# Side-chain substitutions in a nanobody against a DUF3874 domain-containing protein

The target was a DUF3874 domain-containing protein from Bacteroidaceae.

Target sequence: MEEGVEFEVLVLQQYCEQWLPAKEVTDYTVFKTSQQIQDELSEMVDISINDITFNLLKIGFKIAINPEGKPAWMMQRR

Starting nanobody sequence: EVQLVESGGGVVQPGGSLRLSCAASGSSISTYALYWYRQAAGIERELIATIFSDGSTKYVDSVKGRFTISRDNSENTMYLQMNSLRAEDTGLYYCAALYFTDDSWREYWGQGTLVTVSS

Predicted structure:
Amino acid sequence: MEEGVEFEVLVLQQYCEQWLPAKEVTDYTVFKTSQQIQDELSEMVDISINDITFNLLKIGFKIAINPEGKPAWMMQRR
Amino acid sequence: EVQLVESGGGVVQPGGSLRLSCAASGSSISTYALYWYRQAAGIERELIATIFSDGSTKYVDSVKGRFTISRDNSENTMYLQMNSLRAEDTGLYYCAALYFTDDSWREYWGQGTLVTVSS
Repeated sequence: MEEGVEFEVLVLQQYCEQWLPAKEVTDYTVFKTSQQIQDELSEMVDISINDITFNLLKIGFKIAINPEGKPAWMMQRR
Repeated sequence: EVQLVESGGGVVQPGGSLRLSCAASGSSISTYALYWYRQAAGIERELIATIFSDGSTKYVDSVKGRFTISRDNSENTMYLQMNSLRAEDTGLYYCAALYFTDDSWREYWGQGTLVTVSS
């Protein structure tokens, strides 16, 4: 039964409700790595990097290099 | 450097099947997550299926149960088996490979192969 995977995806979707996909880097862009998102959610769910990646791409988030030189999701607060 | 070339698109009747191929060259794709996207006229490109380097797969709901993504690392090739095709599956199908490390990110795209589902 895969209900745990579905629950973890619902938690991720709720997390994403506070963010909008950013299409380009601006002064309002917030960067979050997949690891940061996994860590932020870890007290509620164990969600894989693969599930994070798939669902963020499905929603429309894009990757860019953050100010620390690391690949991260481009986001903007709602 | 990875170059991706899609093939296998064509015209098919509703209910029919097609198998798309995405041949990679330049470097091995074995460590990449691999993706199929599609784009209908007038619509943004949408993700439809993913196969990760560990072999696990994910699908969007609209294709789940009808499409199967697979990879053959020895042939440096990814496939999309499309069954029970519908008119709304018509579009340009792209493959993509993504590679993330601590210090870099790489994104490679094919040029697309056209799938037309019409009666």

All structures and effects on binding described here came from computation, and none was measured.

## 1. Phenylalanine in place of Trp105

The first design modeled phenylalanine in place of the binder's Trp105 (numbered sequentially along the chain), and it appeared to enhance predicted binding. Both side chains at this CDR3 position lay against target Ile63 and Pro71. Since the partners were unchanged, the smaller ring may simply have fitted this nonpolar patch better. The design became the running best.

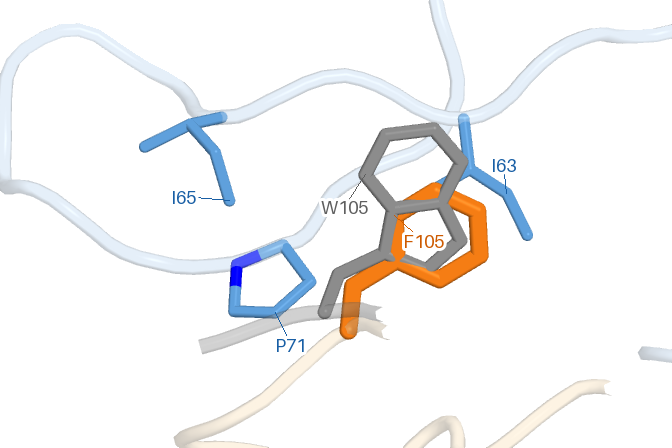
Phenylalanine (orange) in place of Trp105 (gray), with target Ile63, Ile65 and Pro71 in blue. The close-ups each come from a single predicted structure, whose polar contacts are dashed; the text follows the consensus of the predictions, so the two can differ.

## 2. Aspartate in place of Lys58

Aspartate in place of Lys58 was a large loss for predicted binding. In CDR2, the lysine had formed a salt bridge with target Asp51 and rested against Phe54 on the same helix. The variant could not be placed reliably on the target, plausibly because an attraction had become a repulsion between two carboxylates. Lysine was retained.

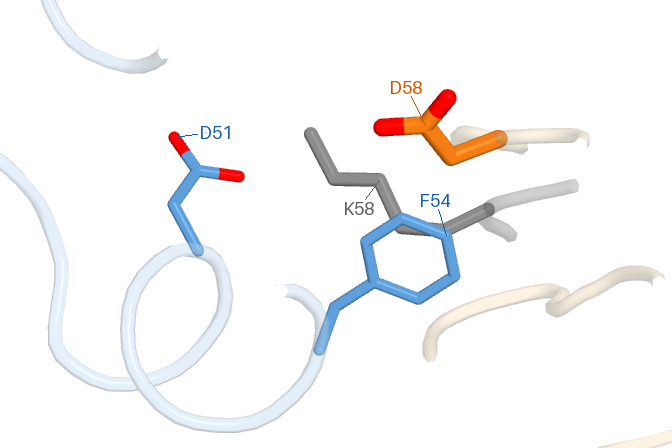
Aspartate in place of Lys58, with target Asp51 and Phe54.

## 3. Tyrosine in place of Phe52

The binder with tyrosine in place of Phe52 was predicted to bind far less avidly than the running best. This CDR2 ring still lay against target Asn50 and added a hydrogen bond to its backbone, so the contacts did not explain the decline. Accommodating the hydroxyl may have cost more than the bond returned, and the mutation was dropped.

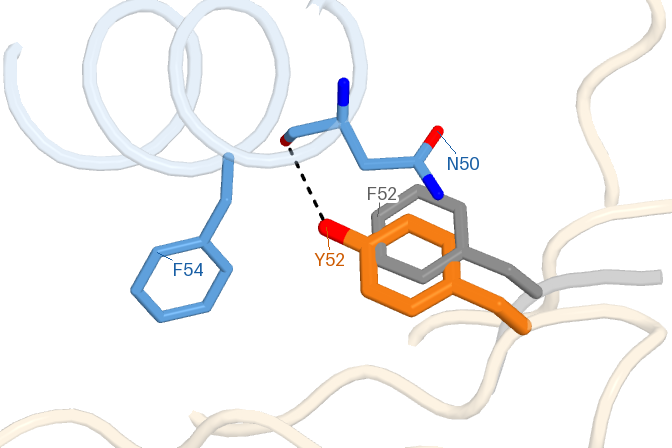
Tyrosine in place of Phe52, with target Asn50 and Phe54.

## 4. Leucine in place of Phe52

With leucine in place of Phe52, computed affinity was far lower than that of the running best. Phenylalanine had covered target Asn50, whereas the leucine variant had no dependable bound arrangement. Leucine is hydrophobic but branched, which suggested that nonpolar character alone could not substitute for a flat ring.

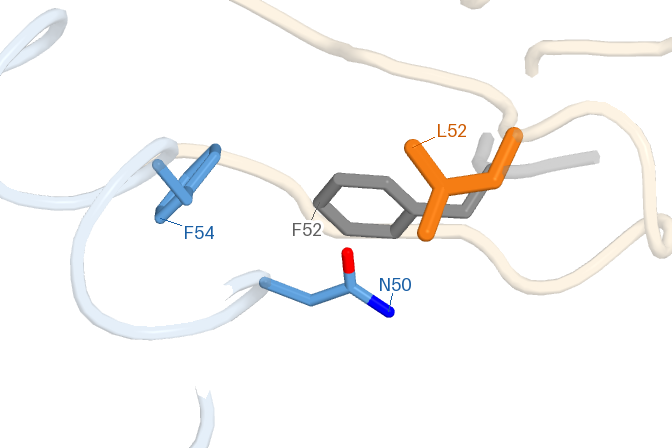
Leucine in place of Phe52, shown with target Asn50 and Phe54.

## 5. Tyrosine in place of Ser56

Tyrosine in place of Ser56 loosened the modeled grip on the target. The CDR2 serine had only grazed target Asn50, while tyrosine reached target Asp51 with a hydrogen bond. That aspartate was also the partner of binder Lys58, so crowding around the salt bridge was a possible cause. Serine stayed.

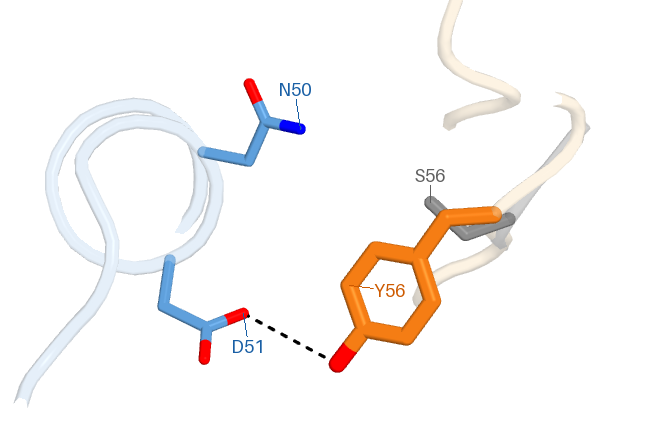
Tyrosine in place of Ser56, with target Asn50 and Asp51.

## 6. Tyrosine in place of Phe105

Tyrosine in place of Phe105 was expected to leave affinity essentially intact. Its ring met target Ile63 and Pro71 just as phenylalanine had. The added hydroxyl seemed to be tolerated here, unlike at binder position 52, but it brought no clear advantage and the running best kept phenylalanine.

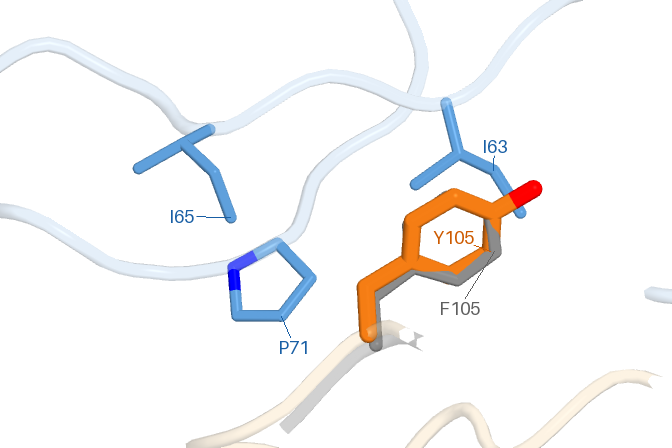
Tyrosine in place of Phe105, with target Ile63, Ile65 and Pro71.

## 7. Serine in place of Phe52

This design modeled serine in place of Phe52, which appeared to impair predicted binding severely. The ring that had rested on target Asn50 was gone, and no convincing complex emerged. A small polar side chain probably offered too little surface to the target helix. It was not adopted.

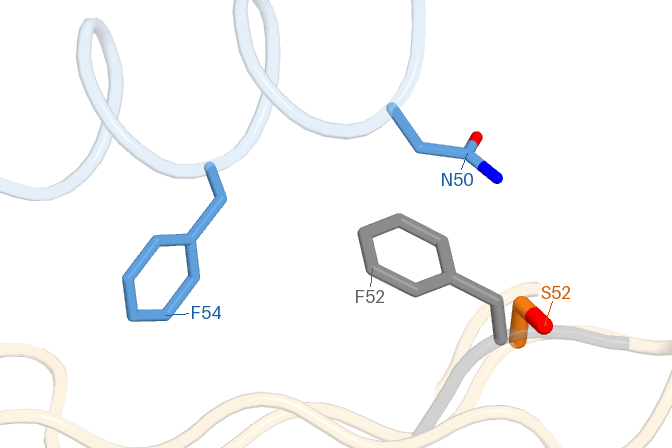
Serine in place of Phe52, with target Asn50 and Phe54.

## 8. Methionine in place of Thr101

Methionine in place of Thr101 was a loss for computed binding. The CDR3 threonine had brushed target Pro71, but methionine found no lasting partner, and the neighboring binder Phe100 lost its contact with target Trp73. The β-branched threonine, which was retained, may have helped to hold the loop in shape.

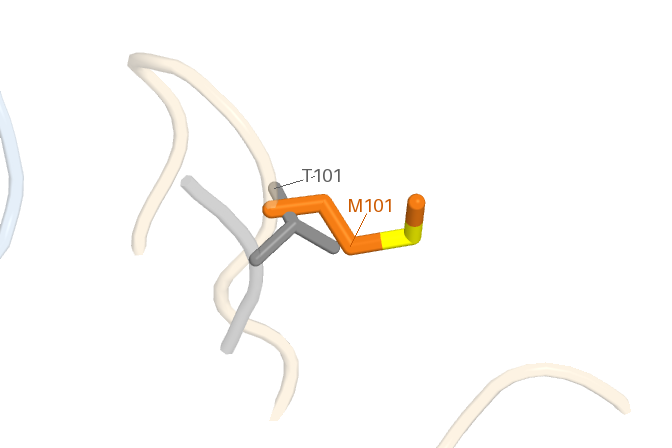
Methionine in place of Thr101, with no target residue near enough to be drawn.

## 9. Glutamine in place of Phe52

The binder with glutamine in place of Phe52 was expected to bind less avidly than the running best. Glutamine stayed against target Asn50, and binder Lys58 gained packing against target Asp51. The decline was milder than with tyrosine, leucine or serine, perhaps because the planar amide imitated part of the ring without extending beyond it. Phenylalanine nevertheless remained.

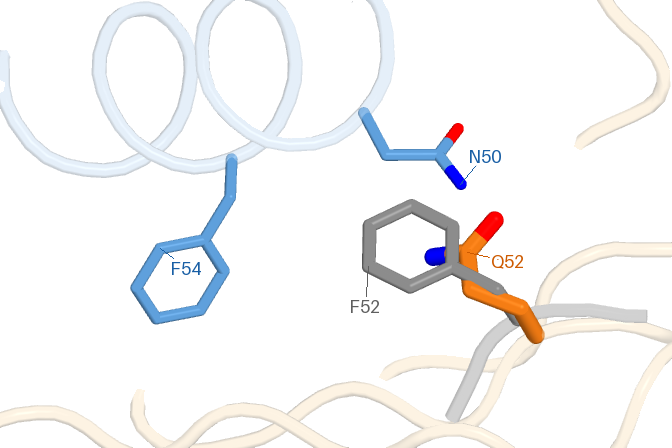
Glutamine in place of Phe52, with target Asn50 and Phe54.

## 10. Aspartate in place of Ala33

With aspartate in place of Ala33, predicted affinity was higher than that of the running best. Neither side chain at this CDR1 position touched the target consistently, so the contacts offered no explanation. Longer-range electrostatics or an effect on loop conformation might have contributed. The mutation was carried forward alongside Phe105.

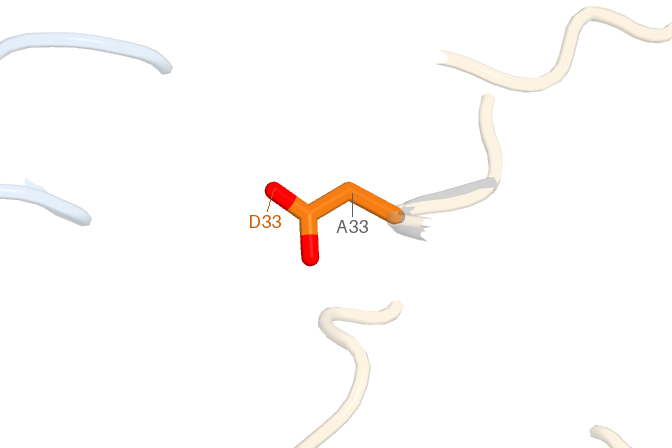
Aspartate in place of Ala33, with no target residue close enough to appear.

## 11. Histidine in place of Phe105

Histidine in place of Phe105 greatly loosened the predicted grip. Histidine still met target Ile63 but no longer lay against Pro71, and binder Phe100 lost its packing with target Trp73. The smaller, more polar ring probably covered the hydrophobic patch poorly. The running best was unchanged.

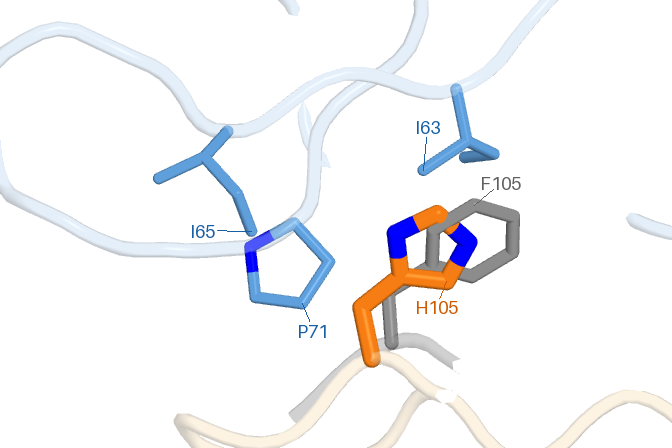
Histidine in place of Phe105, with target Ile63, Ile65 and Pro71.

## 12. Mutations at positions 52, 58 and 105

Leucine in place of Phe52, aspartate in place of Lys58 and leucine in place of Phe105 were together expected to lower affinity sharply. The replaced residues had engaged target Asn50, Asp51, Phe54, Ile63 and Pro71, and the variant had no trustworthy placement. The first two mutations had each been very damaging alone, so the role of Leu105 could not be separated. None was kept.

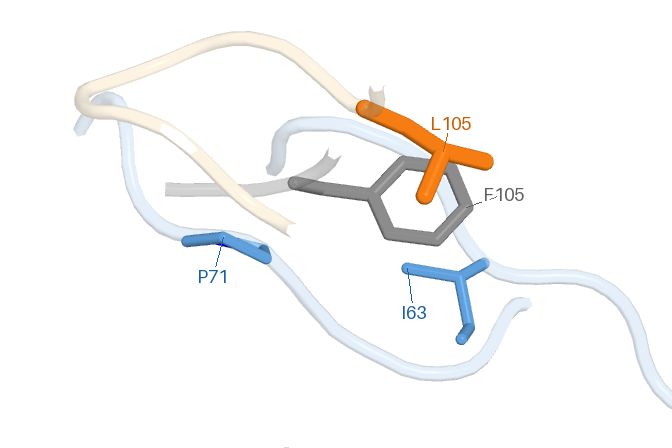
Leucine in place of Phe105, with the variant laid onto the earlier design's pose beside target Ile63 and Pro71.

## 13. Mutations at positions 35, 100 and 104

This design modeled histidine in place of Tyr35, valine in place of Phe100 and methionine in place of Ser104, and the combination appeared to enhance predicted binding. In CDR1, His35 only skimmed target Leu57, against which tyrosine had packed. In CDR3, Val100 kept target Pro71 but gave up Ile63 and Trp73, while Met104 touched Pro71 as lightly as serine had.

Elsewhere, binder Phe52 gained contact with target Thr53 and binder Leu98 with target Leu57, although the salt bridge from binder Asp103 to target Lys70 disappeared. Trimming two bulky residues may have let the binder settle closer to the helix, but no single mutation could be credited. All three entered the running best.

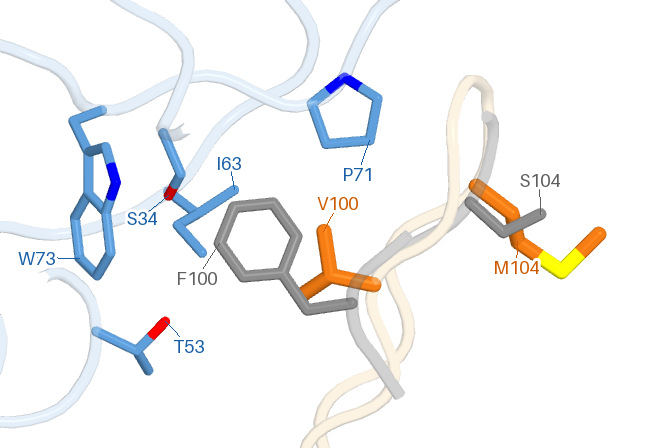
Valine in place of Phe100 and methionine in place of Ser104, with target Ser34, Thr53, Ile63, Pro71 and Trp73.

## 14. Leucine in place of Phe52 in the new background

Leucine in place of Phe52 was a large loss for predicted binding. The ring now spanned target Asn50 and Thr53, and without it the binder's position on the target became uncertain. As before, an aliphatic side chain seemed unable to reproduce the aromatic face, and phenylalanine was kept.

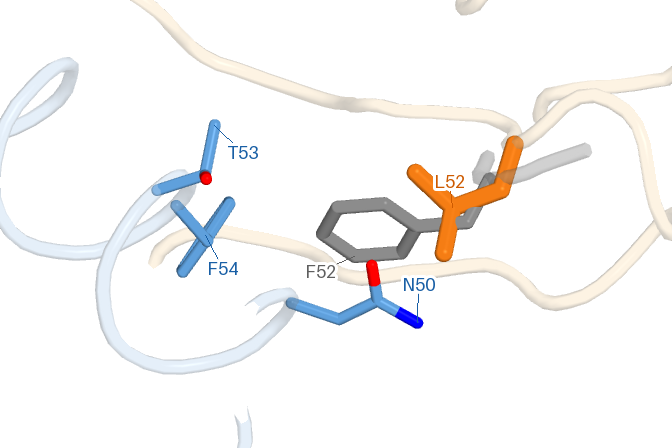
Leucine in place of Phe52, with target Asn50, Thr53 and Phe54.

## 15. Serine in place of Phe105

The binder with serine in place of Phe105 was predicted to bind less avidly than the running best. Close packing against target Ile63 and Pro71 gave way to glancing contact with those residues and Ile65. A new salt bridge between binder Glu107 and target Lys62 may have softened the loss of nonpolar surface, but the mutation was not retained.

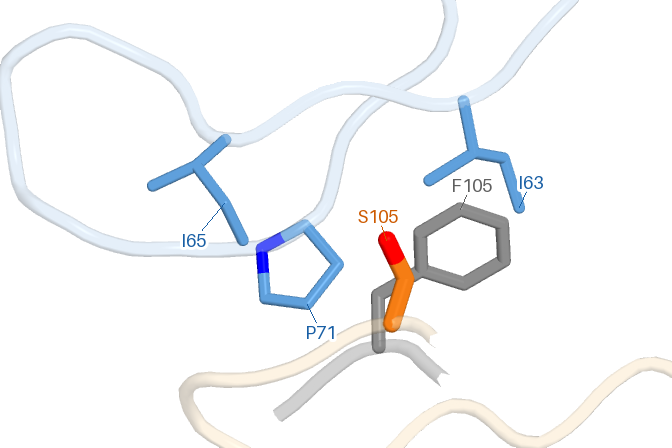
Serine in place of Phe105, with target Ile63, Ile65 and Pro71.

## 16. Valine in place of Lys58

With valine in place of Lys58, computed affinity was lower than that of the running best. Lysine had lain along target Asn50, Asp51 and Phe54 and paired with the charge of Asp51, whereas valine reached only Phe54. The penalty was milder than that of aspartate in the earlier background, consistent with removing an attraction without adding a repulsion. Lysine stayed.

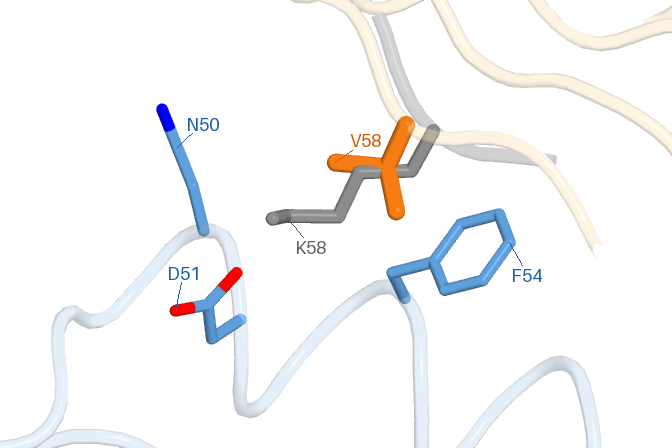
Valine in place of Lys58, with target Asn50, Asp51 and Phe54.

## 17. Mutations at positions 54, 104 and 105

With histidine in place of Asp54, isoleucine in place of Met104 and proline in place of Phe105, the modeled grip loosened greatly. In CDR2, the hydrogen bond from Asp54 to target Asn50 dwindled to a light touch. The faint contact of binder residue 104 moved from target Pro71 to Ile65, and Pro105 left Pro71 to lie along target Ile63, Ala64 and Ile65.

Binder Val60 also gained contact with target Phe54, and binder Glu107 paired with target Lys62. The lost hydrogen bond or a loop distorted by proline could have outweighed these additions, but the causes were not separable. The combination was discarded.

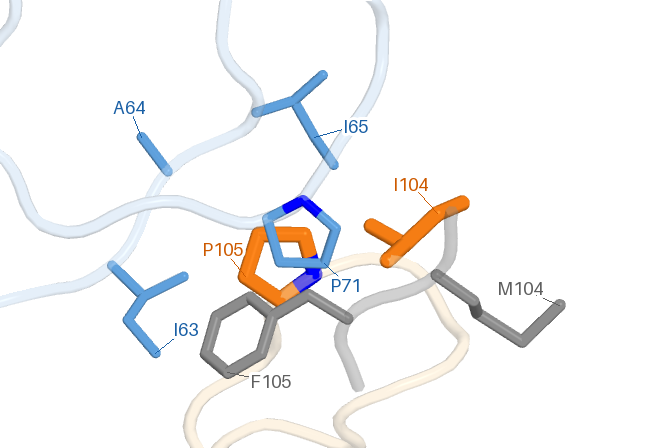
Proline in place of Phe105 and isoleucine in place of Met104, with target Ile63, Ala64, Ile65 and Pro71.

## 18. Mutations at positions 52, 59 and 105

Arginine in place of Phe52, alanine in place of Tyr59 and leucine in place of Phe105 were expected to lower affinity greatly. No credible bound arrangement was obtained. Tyr59 in CDR2 had made only marginal contact with target Phe54, whereas the phenylalanines had covered target Asn50, Thr53, Ile63 and Pro71. Losing those two rings was a plausible cause, though not an isolated one. The running best stood.

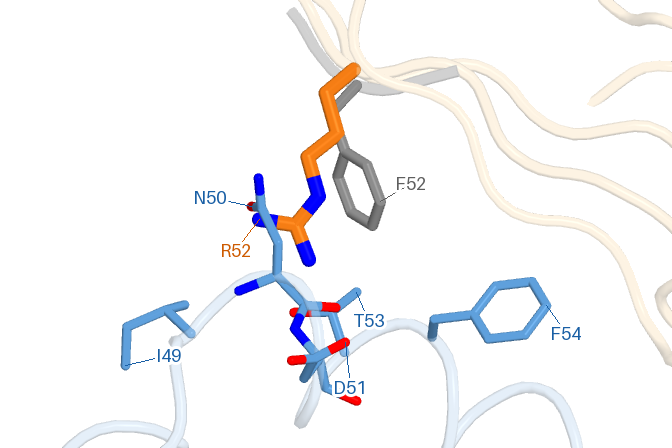
Arginine in place of Phe52, with the variant laid onto the earlier design's pose beside target Ile49, Asn50, Asp51, Thr53 and Phe54.

## 19. Serine in place of Phe52 in the new background

Serine was modeled in place of Phe52, and it appeared to impair predicted binding severely. Where the ring had covered target Asn50 and Thr53, serine scarcely reached Asn50. Binder Asp54 also lost its hydrogen bond to that asparagine, suggesting that the ring helped to position its polar neighbor. Phenylalanine was retained.

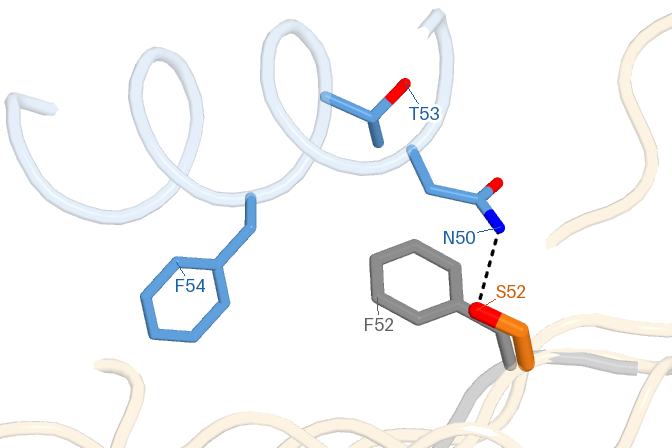
Serine in place of Phe52, with target Asn50, Thr53 and Phe54.

## The best design and what the predictions favored

Design 13 ranked highest overall, with predicted binding far better than that of the start and a moderately confident interface. It differed from the starting nanobody by Asp33, His35, Val100, Met104 and Phe105.

Final sequence: EVQLVESGGGVVQPGGSLRLSCAASGSSISTYDLHWYRQAAGIERELIATIFSDGSTKYVDSVKGRFTISRDNSENTMYLQMNSLRAEDTGLYYCAALYVTDDMFREYWGQGTLVTVSS

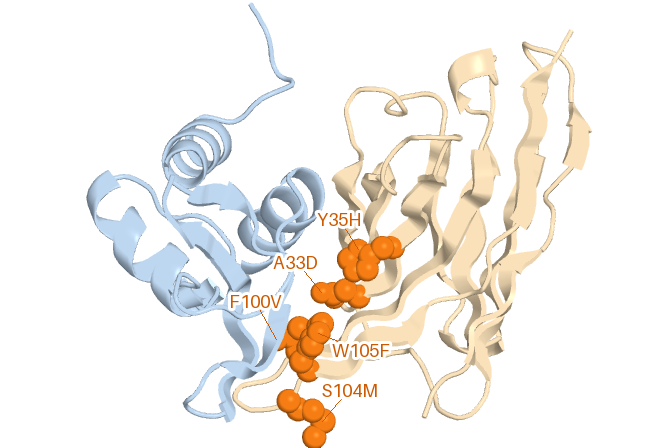
The whole final complex, with the target in pale blue, the binder in pale orange and side chains that differ from the start as orange spheres.

The predictions favored a binder that engaged both the target helix from Asn50 to Lys58 and the strand patch at Ile63 and Pro71. On the helix, binder position 52 called for phenylalanine against target Asn50 and Thr53, and position 58 for lysine, whose charge and long chain suited target Asp51 and Phe54. Binder Asp54 added a hydrogen bond, while Leu47, Thr50, Val60 and Leu98 supplied further packing. Binder Glu44 paired with Lys23 in a target loop. None of these supporting residues was varied alone.

On the strand patch, binder position 105 favored a six-membered aromatic ring, phenylalanine or tyrosine, over tryptophan, histidine or serine. Asp33 was favored without a steady contact, and His35, Val100 and Met104 were supported only as a group. The predictions argued against replacing binder Phe52, placing a negative charge opposite target Asp51, or introducing tyrosine at position 56 or methionine at 101. They favored preserving ring packing and the Lys58 salt bridge over adding hydrogen bonds with larger side chains.